# Editing a nanobody against the endoribonuclease Cas2

The target was Cas2, a bacterial CRISPR-associated endoribonuclease: MDATWFVVVSYDISDDARRNQAAQLLLDYGVRVQRSVYECRLDADAFARMKARLETIIDWETDSVRYYFLCRRCEDRTETSGQGRPPMGEPASVVI

The starting binder was a nanobody (VHH) of 112 residues: EVQLVESGGGLVQAGGSLRLSCVASGIISNFDPLAWYRQPPGNERDWVATIVGGLRFYADSVKGRFTVSRDNAKNTLYLQMNSLEPEDTATYYCWDYTREIWGQGTLVTVSS

Predicted starting complex, target first:
């Protein structure tokens, strides 16, 4: 794969079982930064696999998922307030 | 069960164009991610292009020359290949990310 993208994935899933399945899946692809928001670094193959799997989990009538591709210049401009990911240089703990 | 069948390969001169098709025997939708890969003689299978929703991704070696597209009414994935080079000689395969299946491949030979 020649390139990777920084993809922010945000979902709105009300059902507990589907939401847990989506969360477990997204931990294979990125880091949880909010209750329903993941930051992922993906090449095209990984993005396609992730999206394909999410679409088998969600209920098309009630759930939604958004995928935001951040440009390279925009990646360092993410700001946080309150409880959030630590500043650059302190990776979040990940337990699966 | 879904099966993928590639066609449209053949012998073409450098600088020429060719359009490959991959016909699915099952459900293809705008939400199903699909890809083209190629395997040059004696080498490993290389990624060429991926289509997912409204997004299209290309390997650097084919960017600007190849176009991936699909026609959901015909359950068909396409690869339009322009400005072909001898290095594009390979067996081309389609890949379904959801079902994790390959087609059988179609041979493209580009002569100088």
């Amino acid at each position: 794969m020649d390139a990777t993208w920084f993809v922010v994935v945000s979902y709105d899933i009300s059902d507990d079982a589907r939401r847990n399945q989506a969360a477990q899946l997204l931990l294979d692809y990125g880091v949880r930064v909010q209750r329903s928001v993941y930051e992922c670094r993906l090449d095209a193959d990984a993005f396609a696999r992730m999206k394909a799997r999410l679409e088998t989990i969600i209920d098309w009538e009630t759930d939604s998922v958004r995928y935001y591709f951040l440009c390279r210049r925009c990646e360092d401009r993410t700001e946080t307030s309150g409880q959030g990911r630590p500043p650059m240089g302190e990776p979040a703990s990940v337990v699966i | 069960e879904v099966q993928l069948v590639e066609s449209g390969g053949g012998l073409v001169q450098a600088g020429g164009s060719l359009r490959l098709s991959c016909v699915a025997s099952g459900i293809i939708s705008n939400f199903d991610p699909l890809a083209w890969y190629r395997q040059p003689p004696g080498n490993e299978r290389d990624w060429v292009a991926t289509i997912v929703g409204g997004l299209r991704f290309y390997a650097d070696s084919v960017k600007g020359r190849f176009t991936v597209s699909r026609d959901n009414a015909k359950n068909t994935l396409y690869l339009q290949m322009n400005s072909l080079e001898p290095e594009d000689t390979a067996t081309y395969y389609c890949w379904d990310y959801t079902r994790e299946i390959w087609g059988q491949g179609t041979l493209v030979t580009v002569s100088s």

Residues are numbered sequentially along each chain, not by an antibody scheme. All structures and binding outcomes described here were predicted by computation, and none was measured.

The site lay mainly on a helical stretch of the target, running from Ala44 to Thr56. Beside it were the target's strand residues Trp5 and Phe69 and its loop residue Trp60. The surface was chemically mixed, with aromatic rings and small alanines close to charged groups such as Asp45, Lys51 and Glu55.

The nanobody met this surface with all three CDR loops and part of its framework. In CDR3, Tyr97 lay against the target's Asp45, Ala48 and Arg49 and hydrogen-bonded to Asp45, as did framework Tyr37. Framework Trp47 rested on the target's Ala44. Each round edited the best design so far, called the baseline, and was judged against it.

## CDR1 and CDR2 across the binding face

Round 1 tested D32N in CDR1, exchanging a carboxylate for an amide of similar size. The binder's Asp32 had no lasting contact with the target. The edit was predicted to impair binding severely, and the variant could not be placed on the target with confidence. The contacts did not explain this result. The starting design remained the baseline.

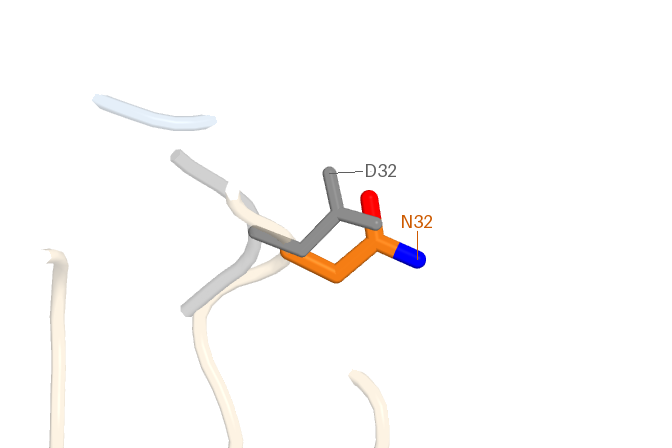
D32N laid onto the earlier design's pose, with the old side chain in gray and the new one in orange; target residues, blue in these close-ups, were too distant to be drawn. In every panel, a dashed line is a polar contact in that particular model; some don't hold up in repeat predictions, and the text doesn't count them.

Round 2 made the edit F57L in CDR2. The binder's Phe57 lay against the target's Trp5, Ala44, Phe47 and Phe69, a largely aromatic patch. A large loss of binding was predicted, and the edit was discarded. No reliable pose emerged, so the leucine's contacts could not be read. Leucine is hydrophobic too, but it lacks a broad, flat ring, and that shape may have been needed to span the patch.

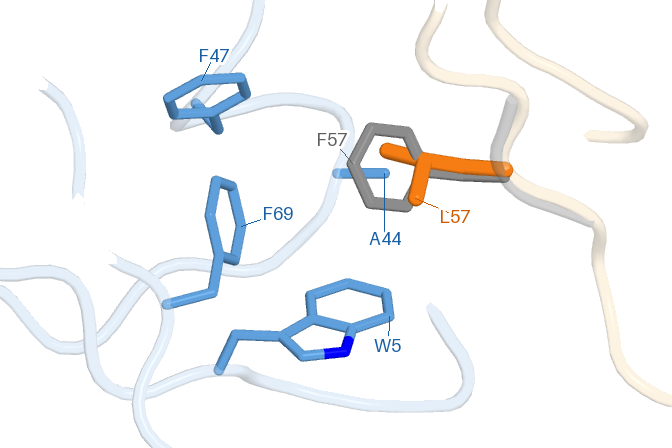
F57L laid onto the earlier design's pose, with target residues Trp5, Ala44, Phe47 and Phe69.

In round 3, L55G removed a nearby CDR2 side chain that touched the target's Phe47 and Phe69. This was predicted to impair binding greatly, and leucine was retained. The variant had no dependable position on the target. Glycine offers almost no nonpolar surface and makes a backbone more flexible, so the edit probably uncovered the target's rings and may also have loosened the loop.

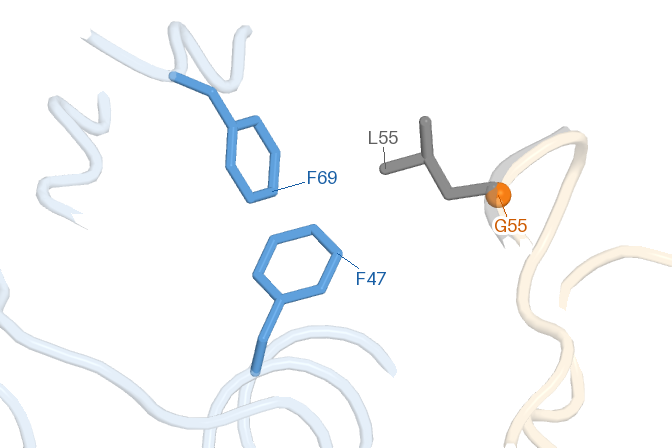
L55G laid onto the earlier design's pose, with target residues Phe47 and Phe69.

Round 4 combined P33Y + E100W. The binder's Pro33, in CDR1, sat on Ala48 and Ala52 of the target helix, while its Glu100, in CDR3, made no consistent contact. Predicted binding fell sharply, and neither edit was kept. The pose of the variant was uncertain. A tyrosine may have been too bulky for a spot so close to the helix, although its effect could not be separated from that of the new tryptophan.

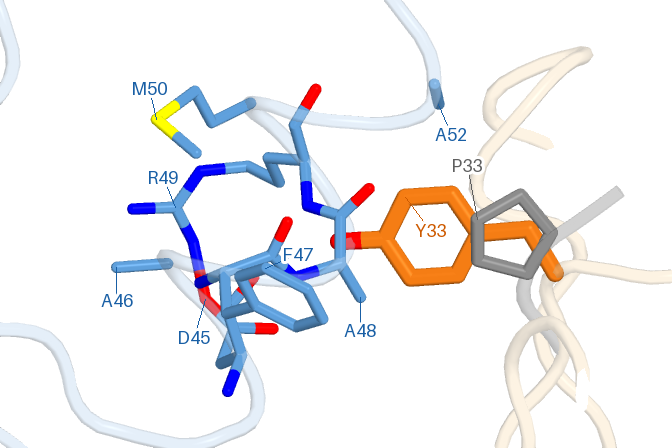
P33Y laid onto the earlier design's pose, with target residues Asp45 through Met50 and Ala52.

The edit in round 5 was V52E, in CDR2, where the binder's valine pressed against the target's Phe47 and Lys51. It was predicted to impair binding heavily and was dropped. Again there was no trustworthy pose. A glutamate might in principle have paired with the lysine, but it also brought a longer, charged side chain up to an aromatic ring. Crowding and the cost of stripping water from a carboxylate plausibly outweighed any attraction.

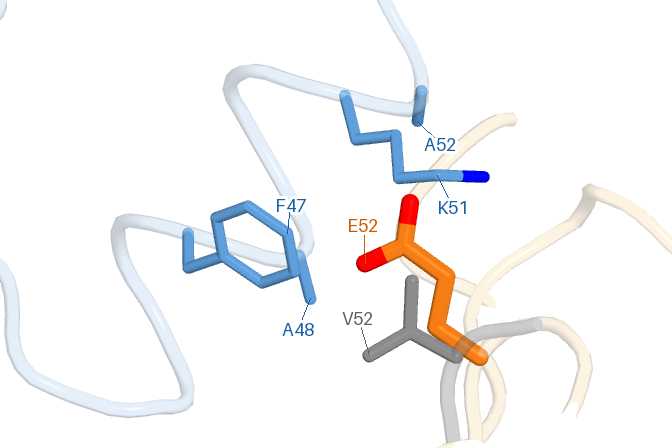
V52E laid onto the earlier design's pose, with target residues Phe47, Ala48, Lys51 and Ala52.

Round 6 changed two CDR1 residues with F31I + P33F. The binder's Phe31 rested on the target's Trp60, and Pro33 on the target's Ala48 and Ala52. The pair was predicted to impair binding severely, leaving the baseline unchanged. The variant could not be positioned reliably. As in round 4, a large ring at position 33 may have crowded the helix, but the loss of the ring beside Trp60 could also have contributed.

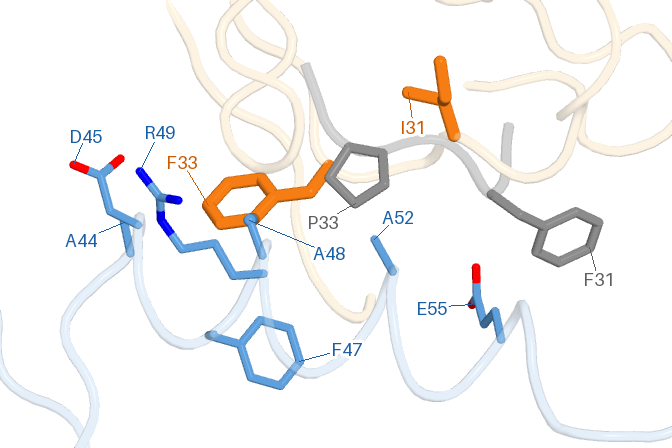
F31I + P33F, with target residues Ala44, Asp45, Phe47, Ala48, Arg49, Ala52 and Glu55.

## The edge of CDR1 and the aromatic patch

Round 7 tested I28V, shortening a CDR1 side chain that had no regular contact with the target. The edit was predicted to improve binding, and the variant became the baseline. Val28 made no regular contact either, so any benefit was presumably indirect, perhaps through the way the loop settled. In the new baseline, the binder's Asp32 formed a salt bridge with the target's Lys51 while lying near the like charge of Glu55.

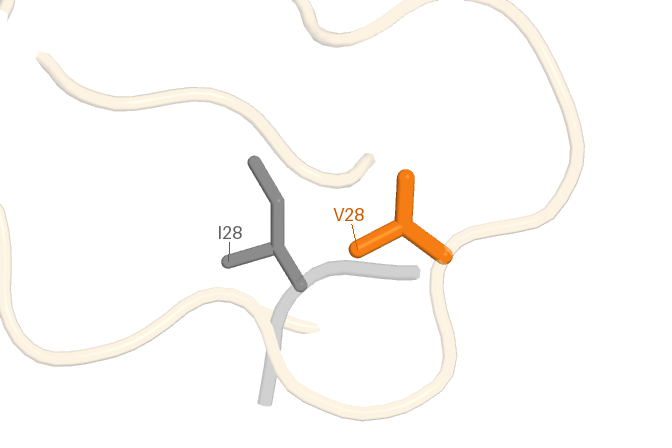
I28V, with the old binder laid onto the new pose and no target residue near enough to be drawn.

Round 8 applied F57V to the CDR2 ring that covered the target's Trp5, Ala44, Phe47 and Phe69. Binding was predicted to weaken, and the edit was not carried forward. Val57 still reached Trp5 and Ala44, but neither phenylalanine. Elsewhere, the binder's Leu55 gained Trp5 and lost Phe47, its Trp47 left the target's Ala44, and its Asp32 was no longer near Glu55. The smaller side chain apparently left the aromatic patch less well covered and let neighboring contacts slip.

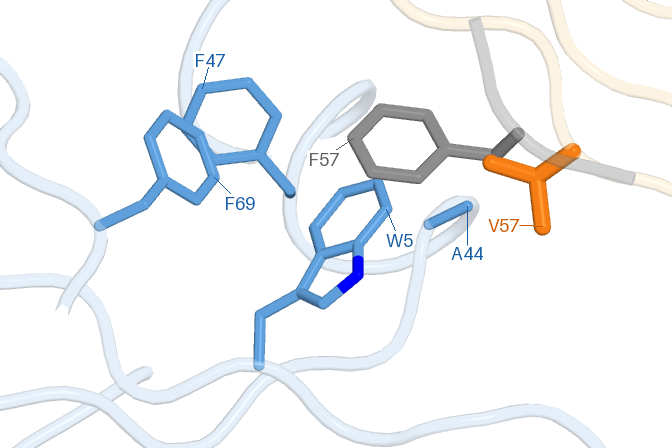
F57V, with target residues Trp5, Ala44, Phe47 and Phe69.

## CDR1 at the helix and CDR2 beside it

Round 9 paired P33L + A59V. The binder's Pro33 lay on the target's Ala48 and Ala52, and its Ala59, in CDR2, only grazed the target's Asp2. Together the edits were predicted to impair binding, and both were set aside. Leu33 touched Lys51 and Ala52 but not Ala48, and Val59 made no stable contact. The salt bridge from Asp32 to Lys51 disappeared, as did the contacts of the binder's Trp47 with Asp2 and its Leu55 with Phe47. Leucine may have intruded on the lysine without offering it a polar partner, though neither edit was tested alone.

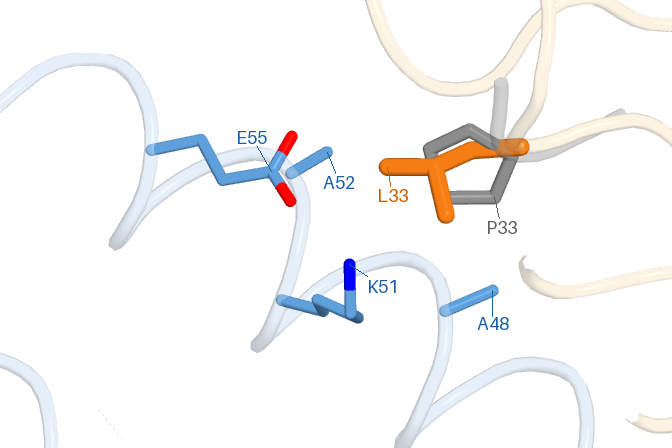
P33L, with target residues Ala48, Lys51, Ala52 and Glu55.

Round 10 introduced D32N + P33N in CDR1. The binder's Asp32 paired with the target's Lys51 but sat close to Glu55, while Pro33 rested on Ala48 and Ala52. This combination was predicted to improve binding and joined I28V in the baseline. Asn33 stayed against Ala52 and formed hydrogen bonds to Lys51 and Glu55, whereas Asn32 had no persistent contact.

An asparagine amide can accept a hydrogen bond from lysine and donate one to glutamate, which suits a pair of opposite charges. Removing the charge at position 32 gave up a salt bridge but may also have relieved repulsion from Glu55. The share of each edit was unknown. D32N alone had fared very poorly on the starting design, so its effect seemed to depend on its surroundings.

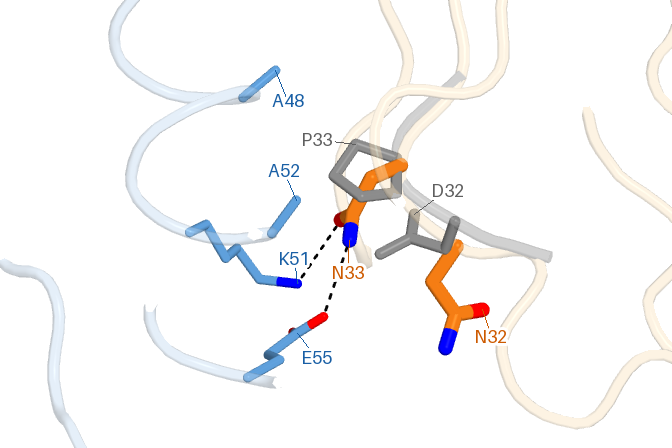
D32N + P33N, with target residues Ala48, Lys51, Ala52 and Glu55.

## CDR2 around the target's Phe47

Round 11 tested F57L + R99Q. The binder's Phe57 still spanned the target's Trp5, Ala44, Phe47 and Phe69, and Arg99 in CDR3 had no sustained contact. The prediction was for much weaker binding, so the baseline stood. Leu57 kept Trp5 and Ala44 but lost Phe47 and Phe69, and Gln99 found no steady partner. The missing ring was a likely cause, in keeping with round 2, although R99Q may have added to the loss.

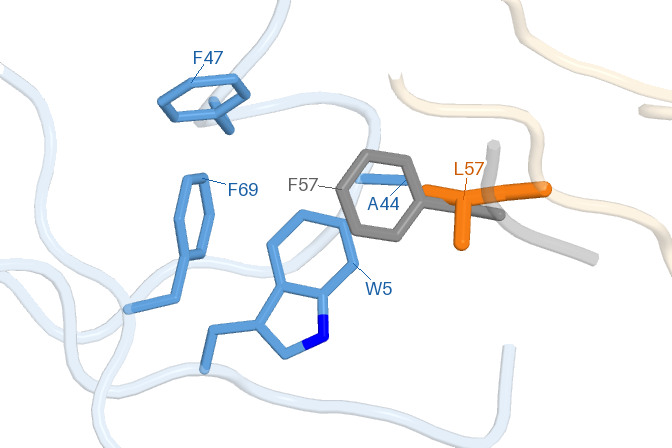
F57L, with target residues Trp5, Ala44, Phe47 and Phe69.

In round 12, F57S + Y58E replaced adjacent aromatic residues in CDR2. Phe57 occupied the target's aromatic patch, whereas Tyr58 only brushed the target's Asp2. These edits were predicted to impair binding and were not adopted. Ser57 touched only Trp5, and Glu58 made no firm contact. As in round 8, the binder's Leu55 traded Phe47 for Trp5, and its Trp47 lost the target's Ala44.

Every substitute at position 57 that gave a readable pose had lost Phe47 and Phe69, which suggested that the ring supplied the necessary reach. The penalty did not simply follow size, however: the leucine variants fared worse than those with valine or serine, a difference the contacts did not account for.

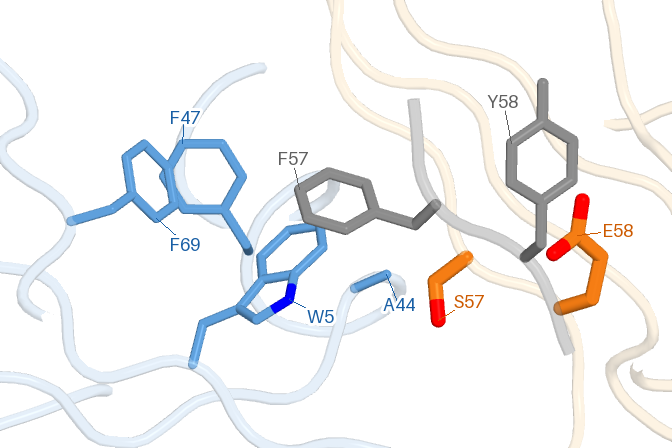
F57S + Y58E, with target residues Trp5, Ala44, Phe47 and Phe69.

Round 13 made the edit V52A. In this baseline, the binder's Val52 touched the target's Phe47, Ala48 and Lys51. The edit was predicted to improve binding, and it was carried forward. The new alanine remained against Phe47 and Ala48 but no longer touched Lys51. A methyl group may have let CDR2 sit more comfortably on the helix, or left the lysine more room to meet Asn33. Together with the glutamate of round 5, this suggested a tight, nonpolar spot.

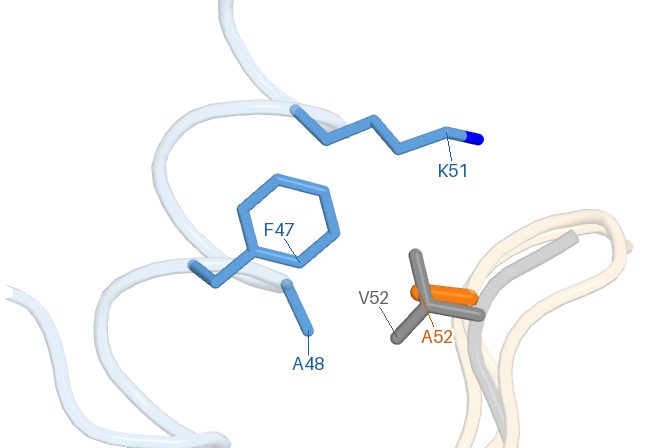
V52A, with target residues Phe47, Ala48 and Lys51.

## CDR1 facing the target's Lys51 and Glu55

Round 14 tested N33A. The binder's Asn33 hydrogen-bonded to the target's Lys51 and Glu55 and lay against its Ala52. The edit was predicted to impair binding strongly and was rejected. Ala33 made only glancing contact with the target's Ala48 and Ala52, and a hydrogen bond from the binder's Asn30 to Glu55 also vanished. This single edit isolated the asparagine side chain, which appeared both to engage the charged pair and to hold neighboring CDR1 residues in place.

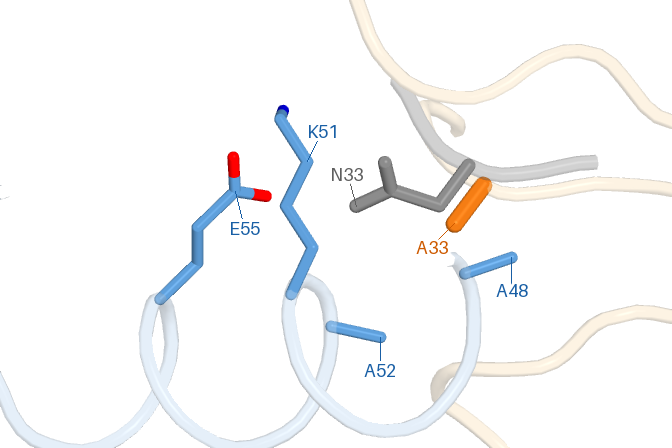
N33A, with target residues Ala48, Lys51, Ala52 and Glu55.

Round 15 combined N33G + G53T. Asn33 linked the target's Lys51 and Glu55 and touched its Ala52, while Gly53 in CDR2 made only faint contact with Lys51. A steep decline in binding was predicted, and neither edit entered the baseline. Gly33 had no steady hold on the target, although Thr53 gained a hydrogen bond to Lys51. That bond apparently could not replace the interactions of the amide, but the threonine's own effect was not isolated.

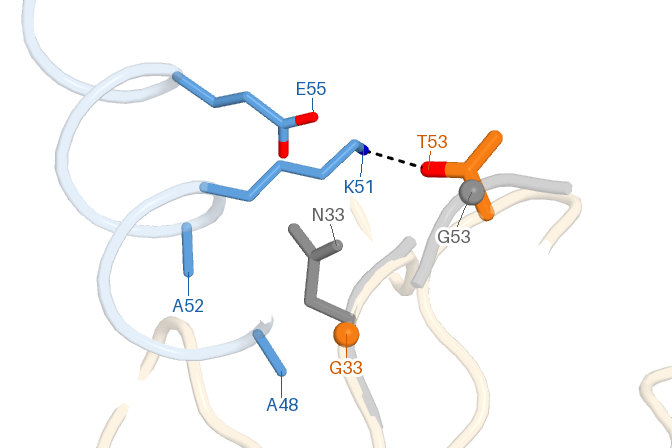
N33G + G53T, with target residues Ala48, Lys51, Ala52 and Glu55.

Round 16 tested N33R, placing a long, positive side chain where asparagine had met the target's Lys51, Ala52 and Glu55. It was predicted to impair binding severely, and Asn33 was retained. The variant yielded no convincing pose. Arginine could in principle pair with Glu55, but it may have been repelled by Lys51 or been too large to fit against the helix.

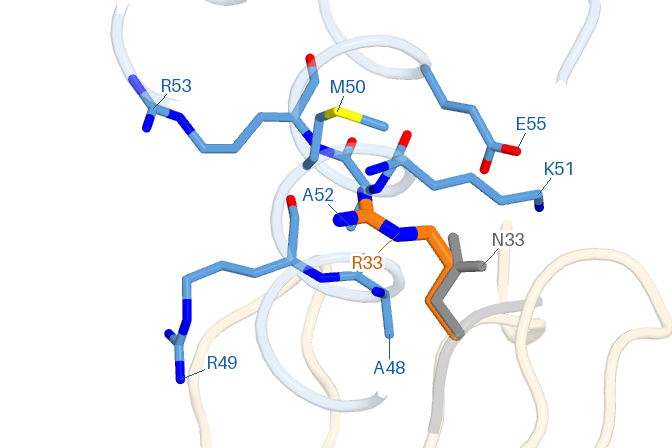
N33R laid onto the earlier design's pose, with target residues Ala48 through Arg53 and Glu55.

## The complete interface

The best design came from round 13 and carried I28V + D32N + P33N + V52A. It was predicted to bind far better than the starting nanobody, and its interface was modelled with confidence.

Its sequence was: EVQLVESGGGLVQAGGSLRLSCVASGIVSNFNNLAWYRQPPGNERDWVATIAGGLRFYADSVKGRFTVSRDNAKNTLYLQMNSLEPEDTATYYCWDYTREIWGQGTLVTVSS

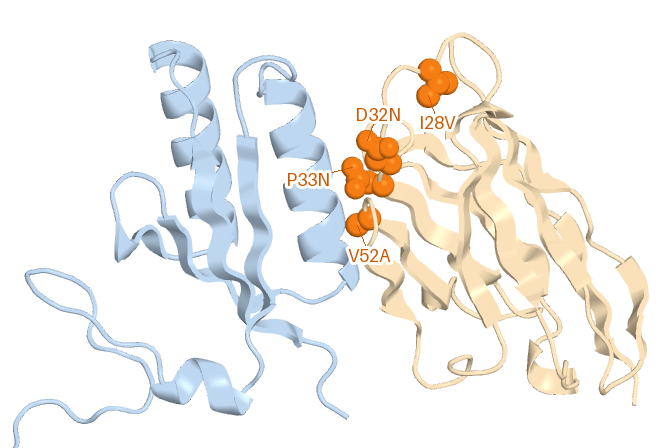
The whole final complex, with the target in pale blue, the binder in pale orange and the side chains that differ from the start as orange spheres.

On the target's aromatic patch, the predictions favored phenylalanine at binder position 57, spanning Trp5, Ala44, Phe47 and Phe69, with hydrophobic Leu55 alongside. At binder position 52 they favored a small nonpolar side chain against Phe47 and Ala48. At position 33 they favored a compact, neutral amide able to bond to both Lys51 and Glu55, supported by the bond from the binder's Asn30 to Glu55. Val28 and Asn32 accompanied these residues without steady contacts of their own, and Asn32 was favored only together with Asn33.

The binder's Tyr37 and Tyr97 still hydrogen-bonded to the target's Asp45, Tyr97 also lay against Ala48 and Arg49, and the binder's Trp47 rested on Ala44. These positions were never edited, so their tolerance was unknown. The predictions argued against giving up the ring at position 57, removing the side chain at 55, or placing glutamate at 52. At position 33, they disfavored variants with bulky or positively charged side chains, as well as those too small to reach the target's Lys51 and Glu55.